Designing a nanobody against a FaeA/PapI family regulator

The target is a FaeA/PapI family transcriptional regulator from Escherichia: MKKNHSLIVRFLIAKKNIGVDNVSTREIADSIELTIYQARQQLEYLCQYGVVERISTERGRPTMWRIPC

The starting binder is a nanobody: QVQLQESGGGLVQAGGSLRLSCAASGRTSSIHNMGWFRQAPGKEREFVAAINLPIGVTYDADSVKGRFAISRDNAKNTVYLQMNSLKPEDTAVYYCAASESPWFTIPEEWYDYWGQGTQVTVSS

A model of the two together, with the target as the first chain:
């Protein structure tokens, strides 16, 4: 959903402005009232088109996301 | 390789509206992101709004949130900036910019191409 895409971008930029570059799928989902599954689907689509970046994580750690620049 | 031409600037009274256009020509298929920046006299150029051309995701600066909206045409070679509820502090030269980067970009250093700018003046 295009509205959800813009909400995700706004949330990530707001987090970056307070010094938090990397945000988990769970926190993003909670912020815009999606399930973790729905949020992951949206984030992977945005990542495919370069809007957000998936951050490689160690095993057992949640996937993190950021605005790439 | 890519040329950008802004239009639609002018003089408008406070509370009024204006729509800026930016037409891209040349190798436009290489452009992934377009944005608007503005520069008031004696100030540094600042970000206004950006759009990811392939999927239409947008972001606007807090200073214009709710008042300005960036959009694109179907051919993805023209972007618009709809400016509503204009204030004297919106007075600036507005620049269109475009990036070949596949990444969604806000910092001006990531934009490869720039227009010459269009003056917007908001009278009180």
């Amino acid at each position: 959903m295009k509205k959800n895409h813009s909400l995700i971008v706004r949330f990530l930029i707001a987090k970056k402005n307070i010094g938090v570059d990397n945000v988990s799928t769970r926190e993003i989902a909670d912020s815009i009232e999606l399930t973790i599954y729905q949020a992951r689907q949206q984030l992977e689509y945005l990542c495919q088109y370069g809007v957000v970046e998936r951050i490689s994580t160690e095993r057992g750690r949640p996937t993190m996301w950021r605005i790439p620049c | 390789q890519v040329q950008l031409q802004e239009s639609g600037g002018g003089l408008v009274q406070a509370g009024g509206s204006l729509r800026l256009s930016c037409a891209a020509s040349g190798r436009t298929s290489s452009i992934h992101n377009m944005g608007w920046f503005r520069q008031a006299p004696g100030k540094e150029r600042e970000f206004v709004a950006a759009i990811n051309l392939p999927i239409g995701v947008t972001y606007d600066a807090d200073s214009v949130k709710g008042r300005f909206a960036i959009s694109r045409d179907n051919a993805k070679n023209t972007v618009y900036l709809q400016m509503n509820s204009l204030k004297p502090e919106d007075t600036a030269v507005y620049y269109c910019a475009a990036s070949e980067s596949p990444w969604f970009t806000i910092p001006e250093e990531w934009y490869d191409y720039w227009g010459q700018g269009t003056q917007v003046t908001v009278s009180s």

At the starting site, the binder's CDR2 loop lies against target helix residues H5, V9, R10, I13, Y45 and Y49, and loop residue V51. CDR3 reaches target I13, G50, V51, E53, P68 and C69, the last residue shown. Numbering is sequential along each chain, without an antibody scheme.

All structures and outcomes here are computed, and none is measured. Each round mutates the best design so far, called the baseline, and is compared with it.

Round 1 makes E100R in CDR3, where the glutamate has no steady contact with the target. What does reversing its charge do?

Prediction: The mutation is predicted to improve binding and joins the baseline. R100 has no steady contact either, so contacts do not explain the gain.

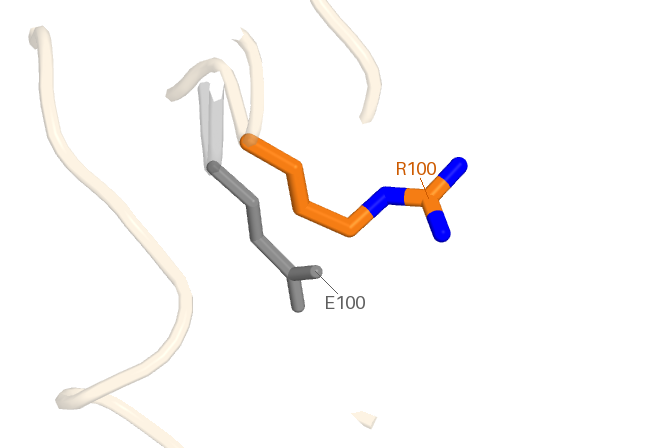
E100R, with no target residue near enough to draw; in close-ups the old side chain is gray, the new one orange and target residues blue. Throughout, dashed lines are the polar contacts of just the one model drawn; the text counts only contacts that most of the models share.

Round 2 combines Y59D in CDR2 with W103T in CDR3. The tyrosine rests on target V9, R10 and I13, and the tryptophan on G50, E53, P68 and C69. How do small polar replacements fare?

Prediction: They are predicted to impair binding greatly, and the baseline stays. No reliable complex emerges. Losing broad aromatic surfaces is a plausible cause, though the two effects cannot be separated.

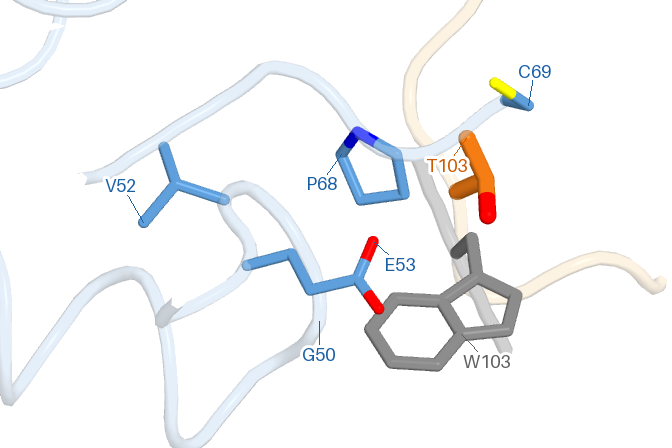
W103T beside target G50, V52, E53, P68 and C69.

Round 3 pairs T58V in CDR2 with F104L in CDR3. T58 grazes target S6, while F104 sits against V51 and shares a backbone hydrogen bond with G50. What happens with aliphatic side chains at both?

Prediction: The pair is predicted to impair binding and is dropped. V58 gains a backbone hydrogen bond to S6, but L104 only brushes target V9 and I67, and binder V57 leaves V51. Losing the hold on G50 and V51 may outweigh the new bond.

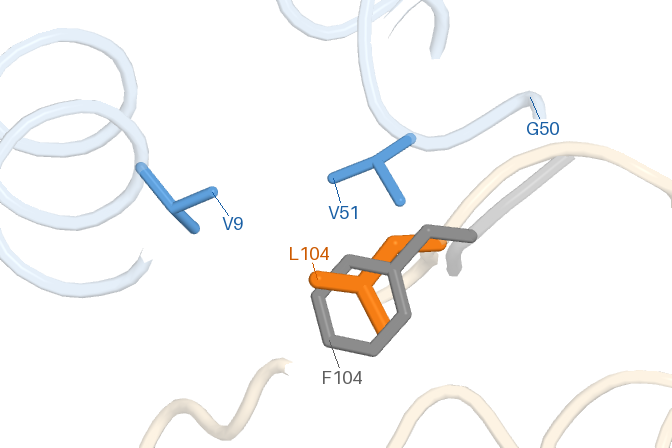
F104L beside target V9, G50 and V51.

Round 4 tries P107F in CDR3, where the proline, in the current baseline, only skims target C69. What does an aromatic ring do here?

Prediction: It is predicted to impair binding, so proline stays. F107 does settle against target K16 and C69, and these added contacts leave the setback unexplained.

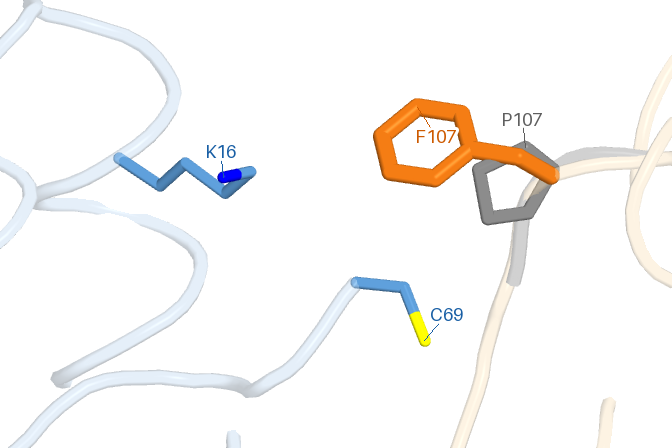
P107F beside target K16 and C69.

Round 5 makes Y59Q and F104W, changing the ring on target V9, R10 and I13 and the residue holding G50 and V51. How does a polar side chain at one combine with a larger ring at the other?

Prediction: The combination is predicted to impair binding severely and is discarded. Its placement is uncertain. Glutamine may cover too little of the helix, or tryptophan may crowd the loop.

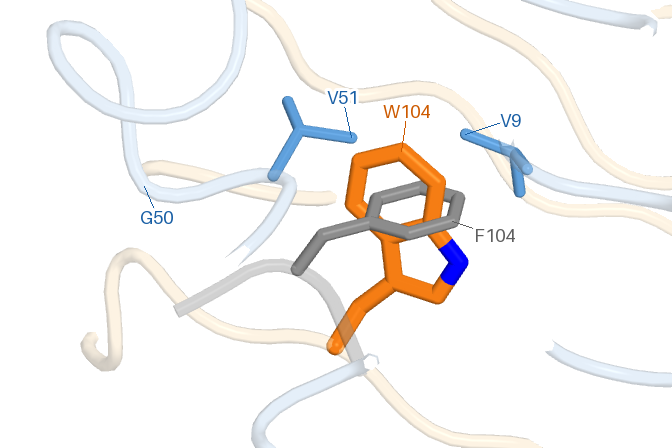
F104W laid onto the earlier design's pose, with target V9, G50 and V51.

Round 6 changes the same residues, with the same target partners, through Y59L and F104Q. What if the first is aliphatic and the second polar?

Prediction: This too is predicted to impair binding greatly, leaving the baseline unchanged. There is no dependable pose. Both rings probably suit their largely nonpolar patches, but neither mutation can be blamed individually.

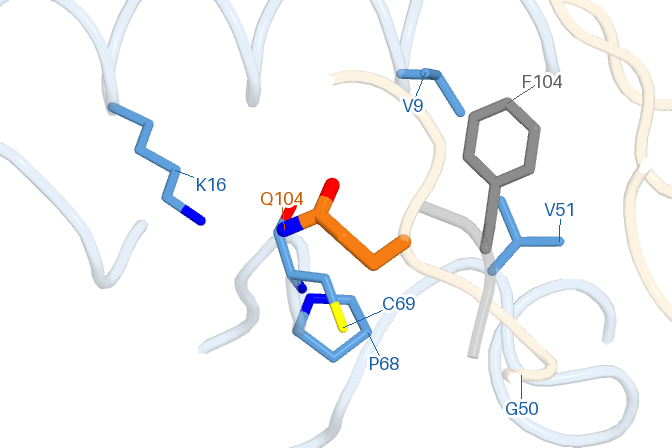
F104Q laid onto the earlier design's pose, with target V9, K16, G50, V51, P68 and C69.

Round 7 makes T105D in CDR3, where threonine leans on target C69. What follows from adding a negative charge?

Prediction: The mutation is predicted to impair binding sharply and is rejected. The binder has no clear placement. Aspartate may be costly to bury here, or repelled by the carboxylate if the target chain ends at C69.

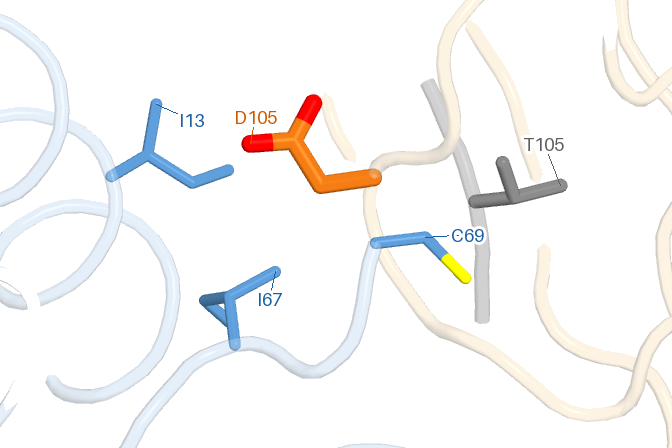
T105D laid onto the earlier design's pose, with target I13, I67 and C69.

Round 8 makes Y59F, keeping the ring that lies on target V9, R10 and I13. What is the effect of removing its hydroxyl?

Prediction: The change is predicted to impair binding, and tyrosine remains. F59 touches the same residues, so the contacts offer no explanation. The hydroxyl may suit the polar surroundings of R10.

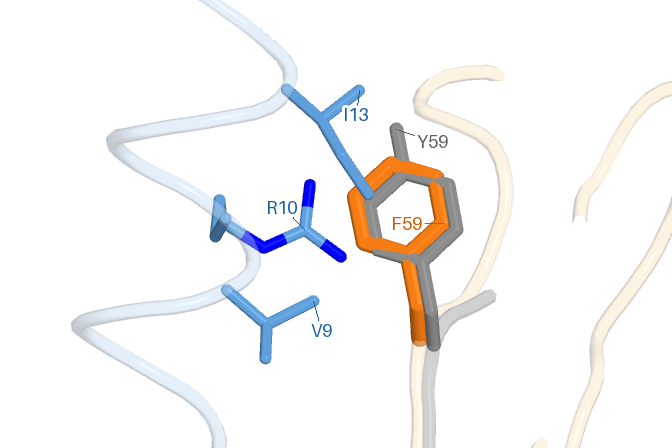
Y59F beside target V9, R10 and I13.

Round 9 makes F104L alone, at the residue that bonds to target G50 and rests on V51. How does leucine fare without T58V?

Prediction: It is predicted to impair binding greatly, so phenylalanine stays. No trustworthy pose forms. The ring probably positions the backbone for its bond to G50, and the milder loss in round 3 suggests that T58V partly compensates for leucine.

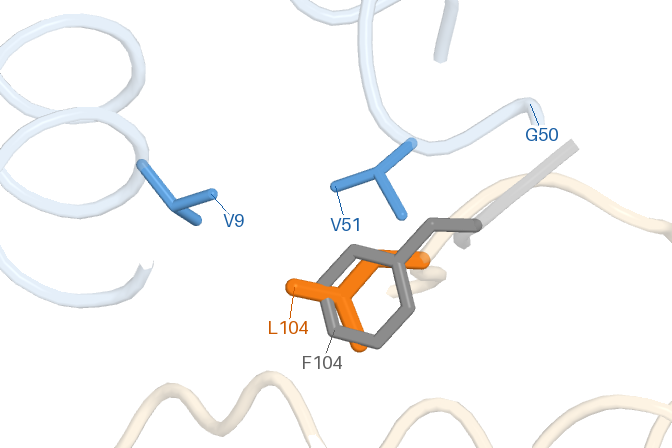
F104L beside target V9, G50 and V51.

Round 10 combines I55V in CDR2 with P107F. I55 nestles against target Y45 and Y49, and P107 skims C69. What comes of shrinking one and enlarging the other?

Prediction: The pair is predicted to impair binding severely and is set aside, with no reliable pose. Since P107F alone costs less, valine probably adds to the loss, perhaps by fitting the tyrosines loosely.

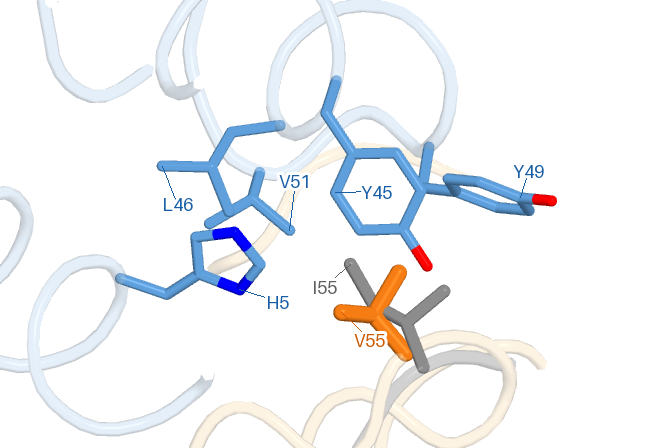
I55V beside target H5, Y45, L46, Y49 and V51.

Round 11 makes P102K and P107R in CDR3. P102 lightly touches target Y49 and G50, and P107 grazes C69. What happens when both prolines become positively charged residues?

Prediction: Together they are predicted to improve binding, and both enter the baseline. K102 remains in light contact, while R107 lies against C69. Binder W103 leaves C69, and binder N52 gains a hydrogen bond to the backbone of target Y49. A freer loop or added charge may help, but neither mutation can take the credit alone.

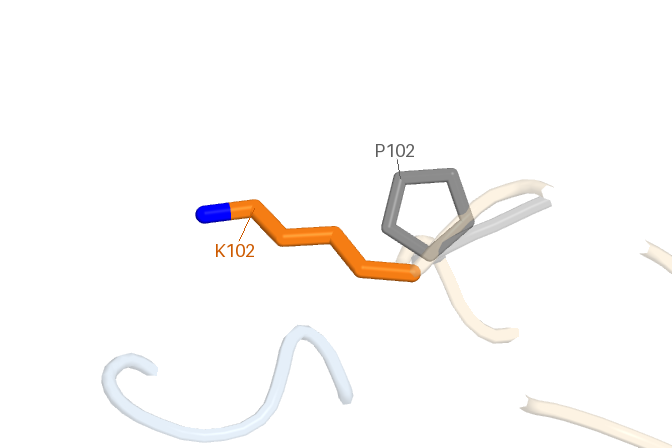
P102K, with no target residue near enough to draw.

Round 12 makes W110R in CDR3, where tryptophan rests on target C69. How does trading the ring for a positive charge turn out?

Prediction: The trade is predicted to improve binding and is carried forward. R110 hydrogen-bonds to the backbone of C69, while binder T105 and R107 ease away from it. The target's end seems to suit a hydrogen-bond donor with a positive charge.

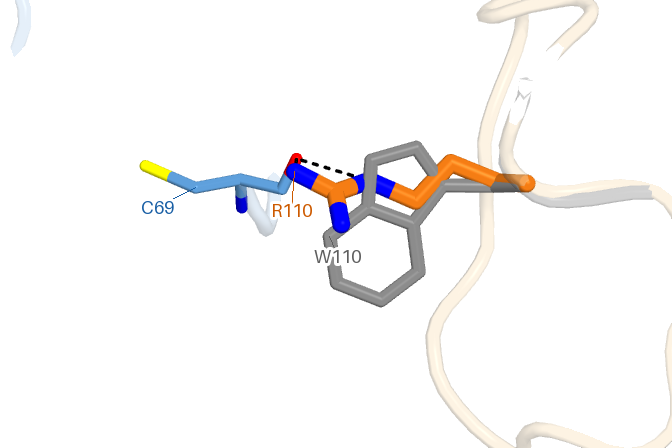
W110R beside target C69.

Round 13 pairs I55F with R107K. I55 lies against target Y45 and Y49, and R107 now only brushes C69. What do a ring at one and a shorter basic side chain at the other bring?

Prediction: They are predicted to impair binding greatly, so the baseline holds. The complex cannot be placed with confidence. Phenylalanine may fit poorly against the tyrosines, although lysine could contribute.

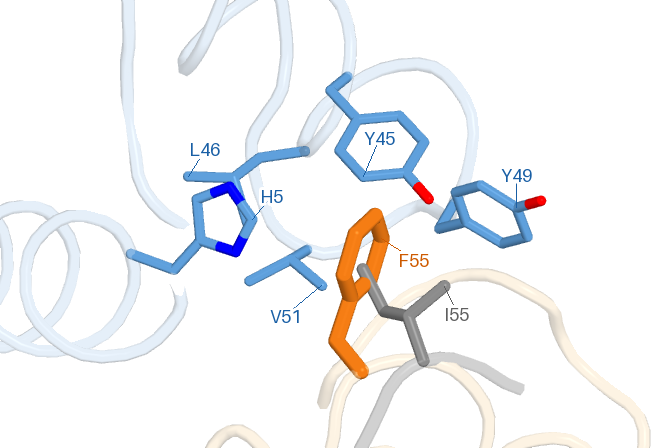
I55F beside target H5, Y45, L46, Y49 and V51.

Round 14 makes R110D, replacing the arginine bonded to the backbone of target C69. What does the opposite charge do?

Prediction: Aspartate is predicted to impair binding, and arginine stays. D110 hardly reaches C69, binder R107 moves back against it, and binder K102 loses its contact with target G50. Aspartate's side chain cannot donate the hydrogen bond, which likely contributes.

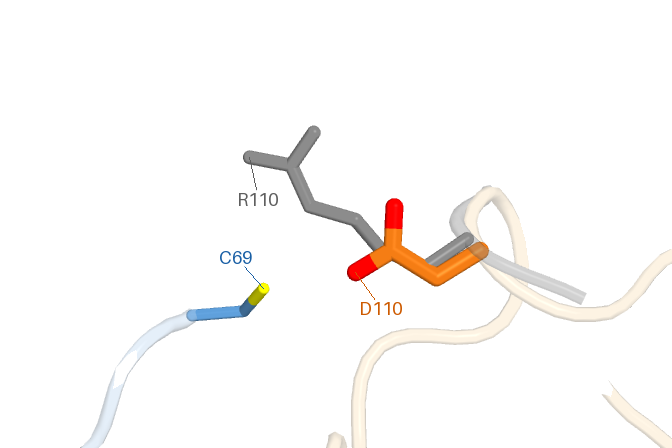
R110D beside target C69.

Round 15 combines K102H and W103V. K102 rests on target G50, and W103 spans G50, E53 and P68. How does CDR3 respond to histidine and valine here?

Prediction: The pair is predicted to impair binding strongly and is not kept. H102 only grazes Y49 and G50, and V103 retains just P68. Binder framework residues D60, D62 and K65 also lose contacts with target R10. Weaker coverage of the target loop may let the whole binder shift, though neither mutation is isolated.

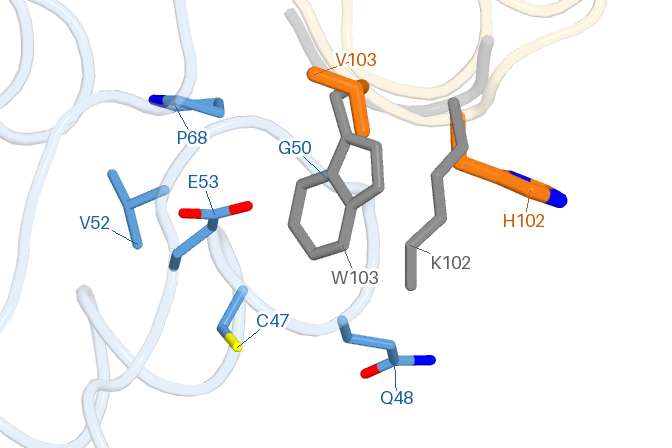
K102H and W103V beside target C47, Q48, G50, V52, E53 and P68.

Round 16 makes N52M in CDR2, where asparagine touches target V51 and hydrogen-bonds to the backbone of Y49. What does a longer, nonpolar side chain do?

Prediction: It is predicted to impair binding greatly, so asparagine stays. M52 lies against Y49 and V51 without the hydrogen bond. Binder P54, V57 and K102 lose contacts with target Y49, V51 and G50, respectively, while new ones form at target S6, V9 and R10. Asparagine probably holds the interface in register.

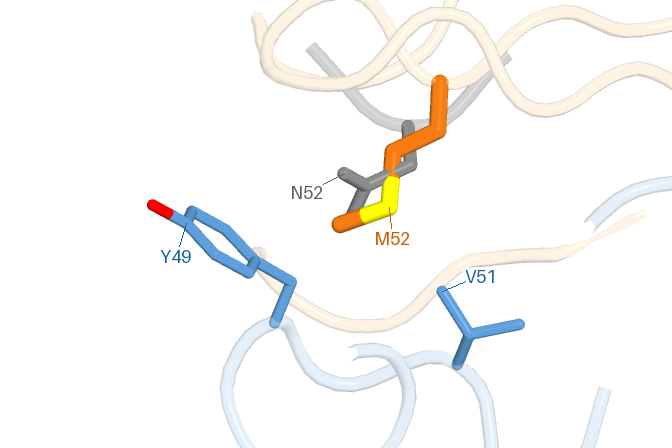
N52M beside target Y49 and V51.

The best design comes from round 12 and carries E100R, P102K, P107R and W110R. It has a confidently modelled interface and is predicted to bind far better than the starting nanobody.

Its sequence is: QVQLQESGGGLVQAGGSLRLSCAASGRTSSIHNMGWFRQAPGKEREFVAAINLPIGVTYDADSVKGRFAISRDNAKNTVYLQMNSLKPEDTAVYYCAASRSKWFTIREERYDYWGQGTQVTVSS

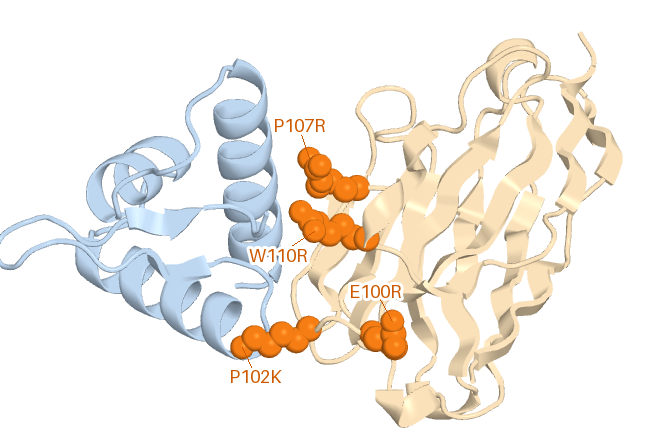
The final complex, with the target pale blue, the binder pale orange and side chains that differ from the start as orange spheres.

For this target, the predictions favor preserving a closely fitted core. Binder position 52 calls for asparagine, bonded to the backbone of target Y49, and position 59 for tyrosine on target V9, R10 and I13. Position 104 calls for phenylalanine against target V51, with its backbone bonded to G50. Paired mutations suggest, less firmly, keeping isoleucine at 55 against target Y45 and Y49, and tryptophan at 103 across G50, E53 and P68. In the final model, binder P54 and V57 extend this core, and D62 forms a salt bridge with target R10.

Around the core, the predictions favor positive charge in CDR3: arginine at 110 to bond with target C69, arginine at 100, and K102 with R107 as a pair. They argue against aspartate at 105 or 110, phenylalanine at 107, methionine at 52, and replacing the core aromatic residues, even with similar side chains.